The target was shikimate dehydrogenase (NADP(+)) from Eubacteriales.

Target sequence: MSLKKYAVIGHPMGHTMSPFIHKRLFELSGIEAQYGVFDIAPEDLENQYKTVLSKLDGFNITIPHKQRIIPLLQNLDPKAKMYGSVNTVAFGENGSCGYTTDPDGFLKALEAENIAPAGRVVILGCGGVARTMAYEAALKNADLSFAVRKEDTEICKALCKEIKYTLDKDVSFCELNQIEGDIDLLVNATPIGMYPKMDAQPVEDKVLSKTKSLFDAVYNPLETQLIKKAKAMGCKALGGMSMLVWQAVVAHEIWDNSKYDKQDIDKLCLDAAAELRNK

Starting minibinder: SIEELIEAFEEFAEENGLDEDNAKEIFVEFMMEYFGLSEESAEAVYESAKEEFGDEDLEYYLAYVFLNF

Computed backbone of the complex, before any changes:
């Protein structure tokens, strides 16, 4: 009997969390599947796609192949095209299709905690993570702004212009120490607070005291100093591990239209955090 | 472990004089030595991480590479 076969690909492949998370999602959905790990150098990607990957039932893609895979695919989901990145491939009646599950993973992580990317949304940082979260908030008509380091203001200004051009949404920015007023959703899209510099935080406590909900993209440690302080102040706070699990859930919705109970996904987030400590 | 990877990188970076001007070179050399990557592969990893996250601390790139998400 042929089981369904999935995998994650990247280079180098280390102690990835993907098999742990995806095997649990298959168990929860009752689908018998294998989930492998293929370490594929960039120069081998096209050949491995033709001879191996195209015969799988689907696969995930990580560094450094998220863009390199795109020319090999027959179709792209609109969000994958918009973001220029693919982390998930499915095969259907129209051939291969590339997806990026990070945007919907972010939205679903928030939705699971009854947090809307709406009202006044402030995003810390202006890199690729910040861009994804900003585009999704802008599409929801949030009152959106960035807060960045002084040295990042020119890059941030360019991103604001890009959003205006692409989505016709006005987005402002300021420096990190200039954030004022009440915030409905604060998003940390910087690495500030991640291991090993866990005592750092991107904003002062007074910003948190005016914040209703916090999403911190940092997933190591599981609870950053920012999250701990936000929770102590009564703020809803959510870390990056939730987004990592929910983006995998989106991949399973794509592959087999699976649906999951929130309670099971909450448990998976806790178990994934425990598994991360063992790596 | 991720802790072992980060510790190895911090030692490598200190021994090789990491600063603002040589971040790419230091990251590429570390990836070649620690993971046995070709220079071309290590450069592809650096550029992919930079495209995804922008200019960030190299430990952030390493944590992302380690978890492969």
């Amino acid at each position: 009997m042929s089981l369904k076969k999935y995998a994650v690909i990247g280079h180098p492949m280390g102690h990835t969390m993907s098999p742990f998370i995806h095997k649990r999602l298959f168990e929860l959905s009752g689908i018998e599947a294998q989930y492998g790990v293929f370490d594929i150098a960039p120069e081998d990607l096209e050949n491995q796609y033709k001879t191996v990957l195209s015969k799988l039932d689907g696969f995930n893609i990580t560094i450094p192949h998220k863009q390199r895979i795109i020319p090999l695919l027959q179709n792209l989901d609109p969000k994958a095209k918009m973001y220029g990145s693919v982390n998930t491939v499915a095969f259907g009646e129209n051939g291969s299709c590339g997806y990026t599950t990070d945007p919907d993973g972010f939205l679903k992580a928030l939705e699971a905690e009854n947090i809307a990317p709406a009202g006044r949304v402030v995003i810390l940082g202006c890199g690729g993570v910040a861009r994804t979260m900003a585009y999704e908030a802008a599409l929801k008509n949030a009152d959106l702004s960035f807060a960045v380091r002084k040295e990042d203001t020119e890059i941030c200004k360019a991103l604001c212009k890009e959003i205006k051009y692409t989505l016709d949404k006005d987005v402002s920015f300021c420096e990190l120490n200039q954030i004022e007023g009440d915030i409905d959703l604060l998003v940390n899209a910087t690495p500030i607070g991640m291991y090993p510099k866990m005592d750092a935080q991107p904003v002062e406590d007074k910003v948190l005291s005016k914040t209703k909900s916090l999403f911190d993209a940092v997933y190591n440690p599981l609870e950053t100093q920012l999250i701990k302080k936000a929770k102590a102040m009564g703020c809803k706070a959510l870390g990056g591990m939730s987004m990592l699990v929910w983006q995998a859930v989106v991949a399973h919705e794509i592959w087999d239209n699976s649906k999951y109970d929130k309670q099971d996904i909450d448990k998976l987030c806790l178990d994934a955090a425990a598994e991360l400590r063992n790596k | 472990s991720i802790e072992e990877l980060i510790e190895a990188f911090e030692e490598f970076a200190e021994e090789n004089g990491l600063d603002e001007d040589n971040a790419k070179e230091i990251f590429v050399e570390f990836m070649m030595e620690y993971f046995g990557l070709s220079e071309e592969s290590a450069e592809a990893v650096y550029e992919s991480a930079k495209e995804e996250f922008g200019d960030e601390d190299l430990e952030y790139y390493l944590a992302y590479v380690f978890l492969n998400f």

All structures and binding outcomes described here were computed, and none was measured.

## Round 1: positions 3 and 48

Substituting E to W at position 3 and S to F at position 48 was predicted to be a large setback. Binder E3, in helix 1, had rested against target Y195, and binder S48, in helix 3, against target P64. The variant could not be placed reliably, so crowding by either new ring was only a possible explanation. The starting design remained the incumbent.

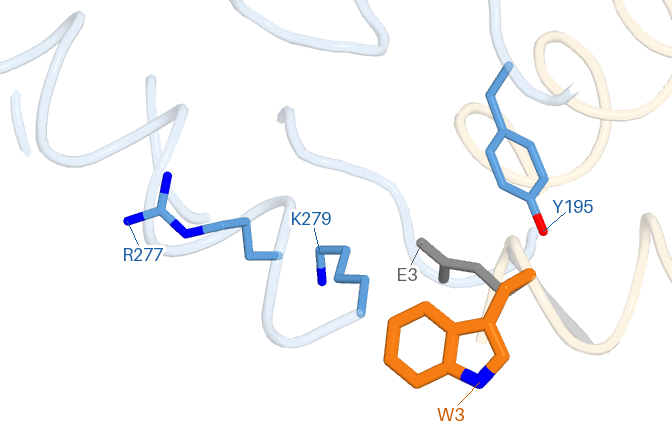
E to W at position 3, overlaid on the earlier pose near target Y195, R277 and K279, with the old side chain gray, the new one orange and target residues blue. Dashes in these pictures mark polar contacts in a single prediction; the discussion ignores those that don't recur across predictions.

## Round 2: positions 56 and 68

Against the incumbent, E to Y at position 56 with N to P at position 68 gave far stronger predicted binding. Binder loop residue E56 had touched only target P191, whereas tyrosine also reached R149, T190 and I192, its broad ring plausibly covering this patch better. In the binder's tail, P68 gave up the asparagine's contacts with target P12, M13 and T16, kept T62 and gained a backbone hydrogen bond to Y219. Both substitutions were carried forward, their separate contributions unknown.

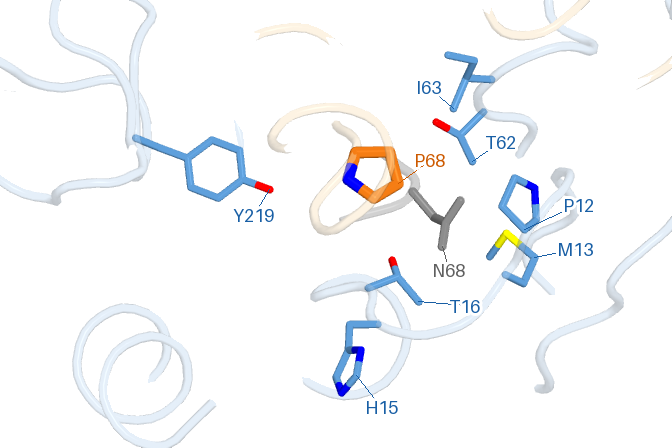
N to P at position 68, with target residues including P12, T16, T62 and Y219.

## Round 3: positions 60 and 69

When Y to N at position 60 and F to I at position 69 were introduced, the computed verdict was impaired binding. Binder Y60, in helix 4, had spanned target P191, I192, M194 and K197, but the smaller asparagine reached only P191. Binder I69 kept the terminal packing against target Y219 and L244 and added a backbone hydrogen bond to T62, making the lost tyrosine the likelier cause.

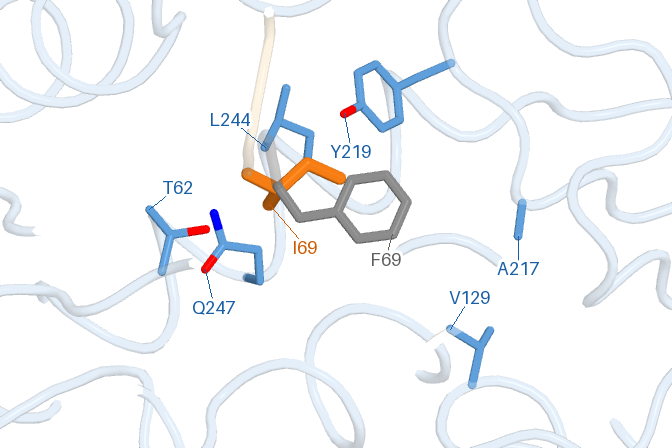
F to I at position 69, with target residues including T62, Y219 and L244.

## Round 4: positions 6 and 56

With I to L at position 6 and Y to P at position 56, predicted affinity decreased sharply. Binder I6, in helix 1, had sat against target P196, which leucine only grazed. Binder P56 made no lasting contact, abandoning target R149 and T190 through I192. Losing that coverage probably mattered, although proline might also have distorted the loop.

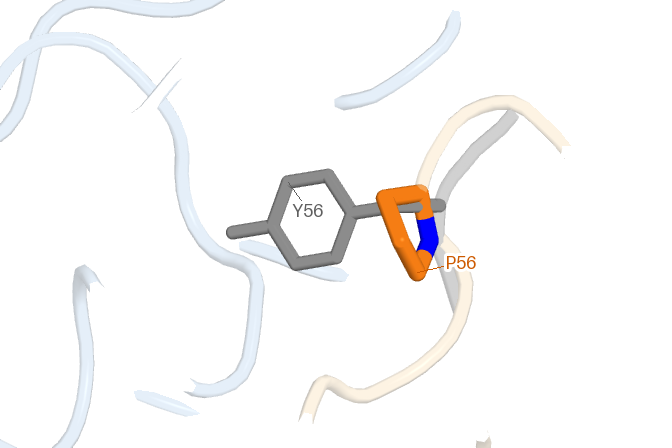
Y to P at position 56, with the old binder overlaid on the new pose and no target residue near enough to draw.

## Round 5: positions 3 and 66

According to the structural model, E to D at position 3 with F to Y at position 66 left binding about the same. Binder D3 hydrogen-bonded to target Y195, which glutamate had scarcely reached. In helix 4, binder Y66 kept the ring contact with target H15 and added a hydrogen bond to it. Contacts lost elsewhere, or the cost of stripping water from polar groups, may have offset these gains. Neither substitution was kept.

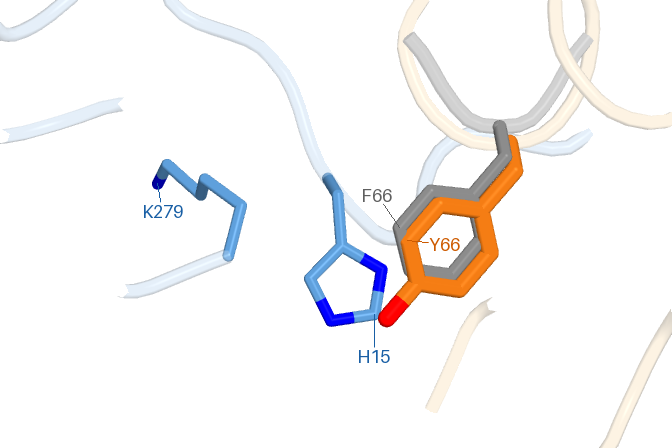
F to Y at position 66, beside target H15 and K279.

## Round 6: positions 55 and 67

The prediction was that D to N at position 55 with L to K at position 67 weakened binding. Binder loop position 55 retained its backbone hydrogen bond to target R149. Binder L67, however, had nestled among target H15, Y219, N220 and L276, while lysine merely brushed the first two. That site appeared to suit a branched hydrophobic side chain better than a flexible, charged one.

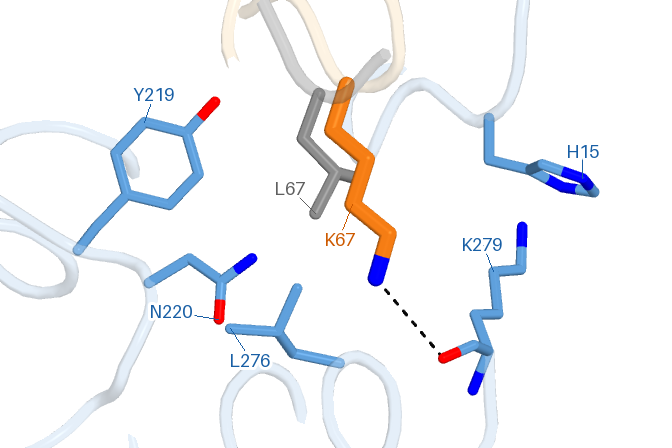
L to K at position 67, with target H15, Y219, N220, L276 and K279.

## Round 7: positions 49 and 69

Substituting A to E at position 49 and F to W at position 69 was, by prediction, a likely setback. Binder position 49, in helix 3, stayed marginally in contact with target I63. Binder W69 kept target Y219 and L244, adding M243 and a backbone hydrogen bond to T62, but binder Y60 lost target I192 and binder L67 lost target N220. The larger ring or the new charge may have unsettled the fit.

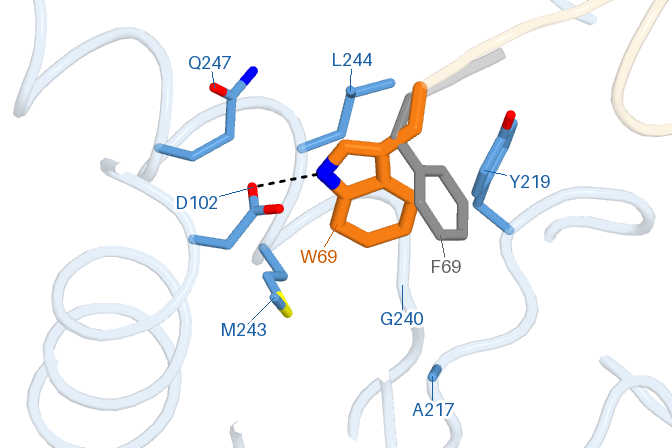
F to W at position 69, with target residues including Y219, M243 and L244.

## Round 8: positions 52 and 68

Compared with the incumbent, E to Y at position 52 with P to L at position 68 was modelled as binding far more weakly. Binder E52, in helix 3, had formed a salt bridge with target K66, and binder P68 had lain against target T62. No dependable pose emerged, leaving the lost charge and a looser tail as conjectures.

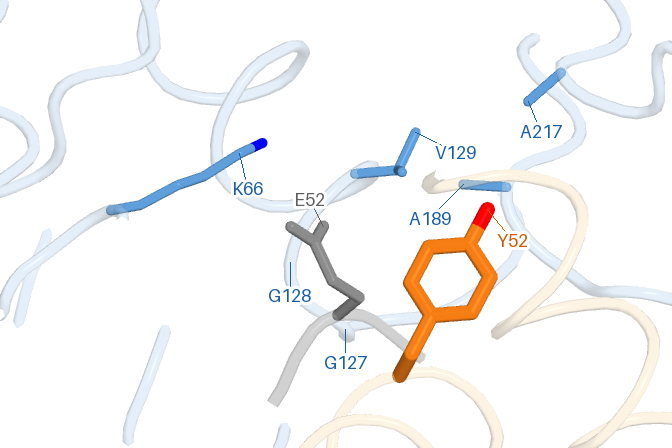
E to Y at position 52, with target residues including K66, G128 and V129.

## Round 9: positions 56 and 57

Once Y to D at position 56 and D to S at position 57 were introduced, the predicted result was impaired binding. Neither short replacement held on to the target, so the binder loop lost both its ring packing around target P191 and its salt bridge to target K197. The binder shifted, and new hydrogen bonds from helix 1 to target Y195 and N220 apparently failed to compensate.

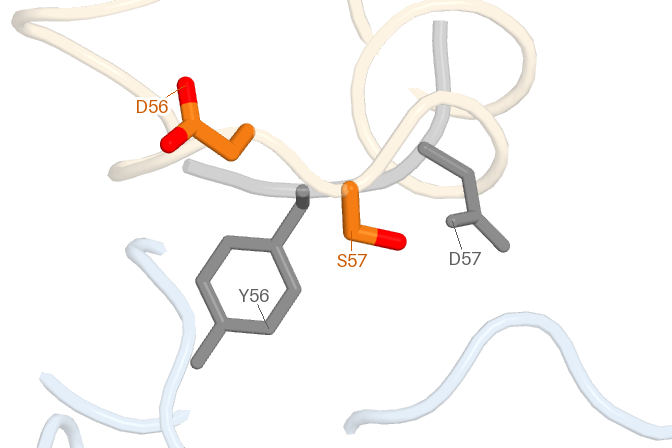
Y to D at position 56 and D to S at position 57, with the old binder overlaid on the new pose and no target residue near enough to draw.

## Round 10: positions 52 and 56

With E to F at position 52 and Y to Q at position 56, computed affinity fell steeply. Binder F52 preserved the backbone hydrogen bonds to target G128 and V129 but could not form the salt bridge to K66. Binder Q56 touched only target P191, as the original glutamate had. Either loss could have contributed.

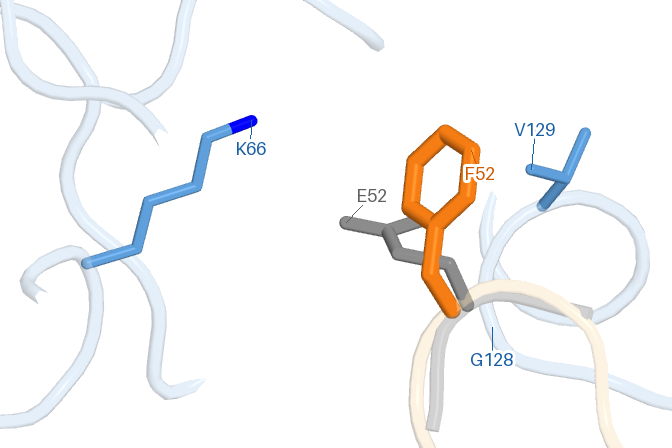
E to F at position 52, with target K66, G128 and V129.

## Round 11: positions 2 and 69

In the structural model, I to Q at position 2 with F to P at position 69 increased binding. Binder Q2, in helix 1, still leaned on target Y195 and added a hydrogen bond to N220. Binder P69 kept target Y219 but released L244. The new bond may have helped, or consecutive prolines may have stiffened the tail usefully. Both substitutions entered the incumbent.

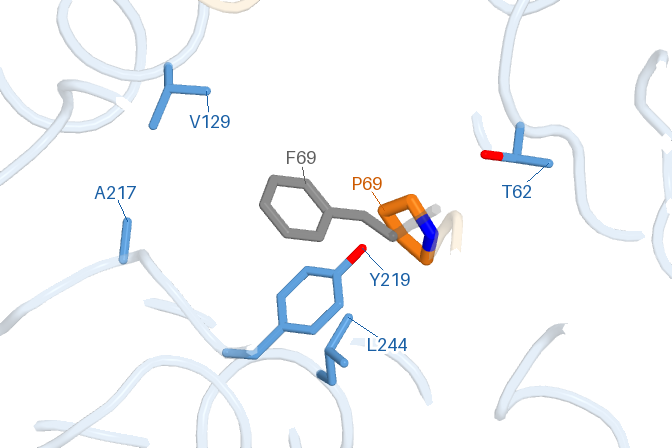
F to P at position 69, with target residues including T62, Y219 and L244.

## Round 12: positions 37 and 57

The computed expectation was that L to S at position 37 with D to E at position 57 left binding essentially unchanged. Binder loop residue L37 had covered target H11 and P12, whereas serine only skimmed H11. Binder E57 still touched target K197, but without the salt bridge. These losses seemed tolerable, though the incumbent stood.

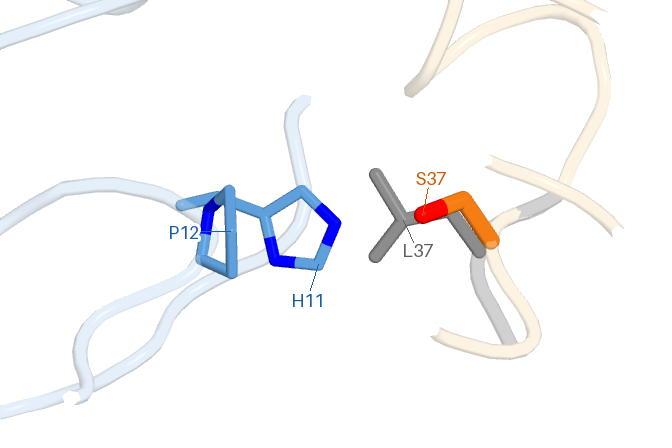
L to S at position 37, beside target H11 and P12.

## Round 13: positions 41 and 60

Substituting S to W at position 41 and Y to I at position 60 was predicted to be a major setback. In helix 3, binder W41 traded serine's hydrogen bond to target H11 for packing and reached P64 and R68, while binder V45 lost target P64. Binder I60 lacked the tyrosine's contact with target I192, and binder Y56 lost target T190. Added bulk at one site and reduced reach at the other may both have disturbed neighboring contacts.

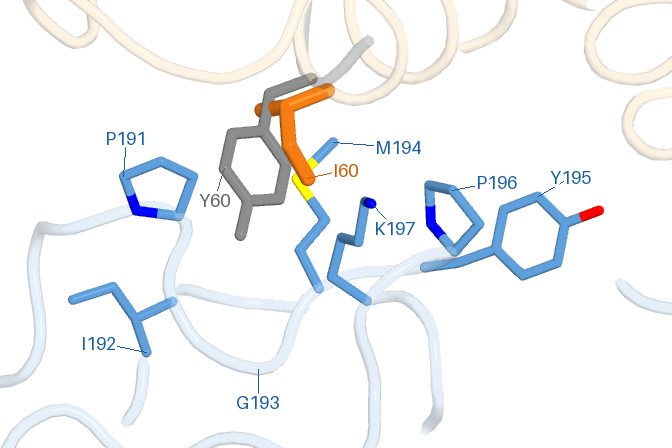
Y to I at position 60, with target P191 through K197.

## Round 14: positions 59 and 69

Relative to the incumbent, E to D at position 59 with P to F at position 69 gave weaker predicted binding. Binder D59, in helix 4, kept the contact with target P196 and the salt bridge to K197. The restored binder F69 added packing against target M243 and L244 and backbone hydrogen bonds to T62 and Y219. The contacts therefore did not explain the decline, though it was consistent with a benefit from proline's rigidity.

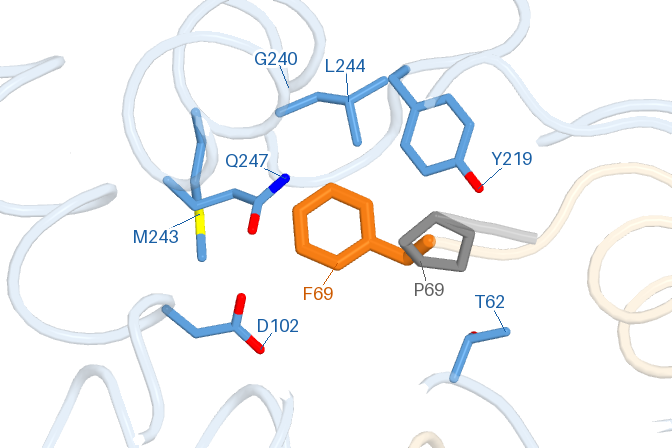
P to F at position 69, with target residues including T62, Y219, M243 and L244.

## Round 15: positions 37 and 55

When L to N at position 37 and D to T at position 55 were introduced, the modelled verdict was no appreciable change in binding. Binder N37 let go of target P12 and scarcely met H11, again suggesting that leucine was dispensable. Binder T55 kept the hydrogen bond to target R149, which ran through the backbone. Neither substitution was adopted.

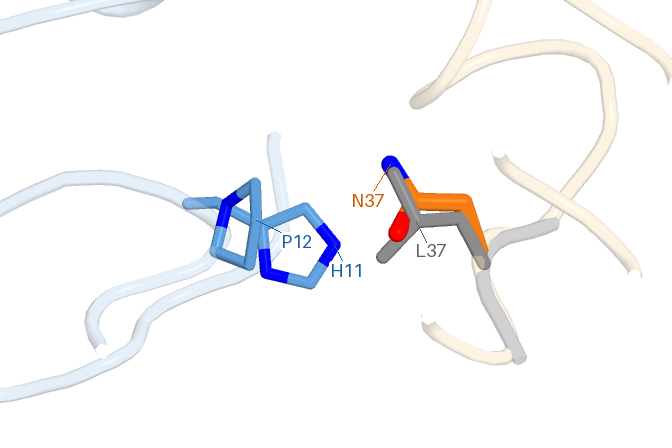
L to N at position 37, beside target H11 and P12.

## The resulting design

The best design came from round 11 and was predicted to bind far better than the start, with a confidently modelled interface. It carried I to Q at position 2, E to Y at position 56, N to P at position 68 and F to P at position 69.

Final sequence: SQEELIEAFEEFAEENGLDEDNAKEIFVEFMMEYFGLSEESAEAVYESAKEEFGDYDLEYYLAYVFLPP

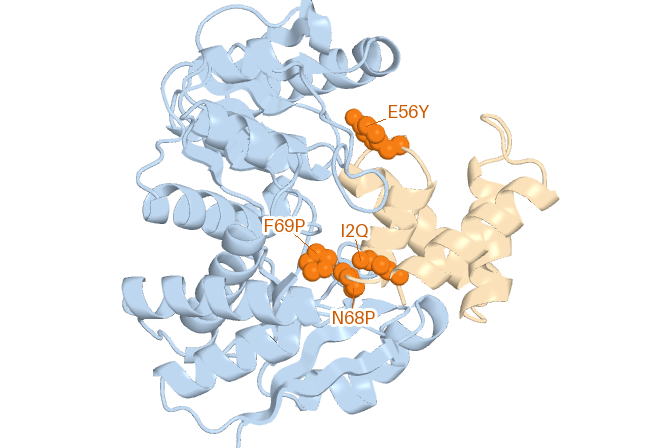
The final complex, with the target pale blue, the binder pale orange and side chains that differ from the start as orange spheres.

Because substitutions came in pairs, preferences at single positions remained inferences. The predictions favored tyrosines at binder positions 56 and 60, spread over the target loop from T190 to K197, glutamate at 52 facing target K66, and leucine at 67 against target H15, Y219 and L276. They also favored prolines at binder positions 68 and 69, glutamine at 2 near target N220, and a small polar residue at 41. Binder positions 37 and 55 tolerated some polar replacements, and 66 accepted tyrosine.

The predictions argued against removing the rings at binder positions 56 and 60, exchanging the charge at 52 for an aromatic, putting lysine at 67, or adding bulk at 41 or 69, where wider contact accompanied weaker modelled binding.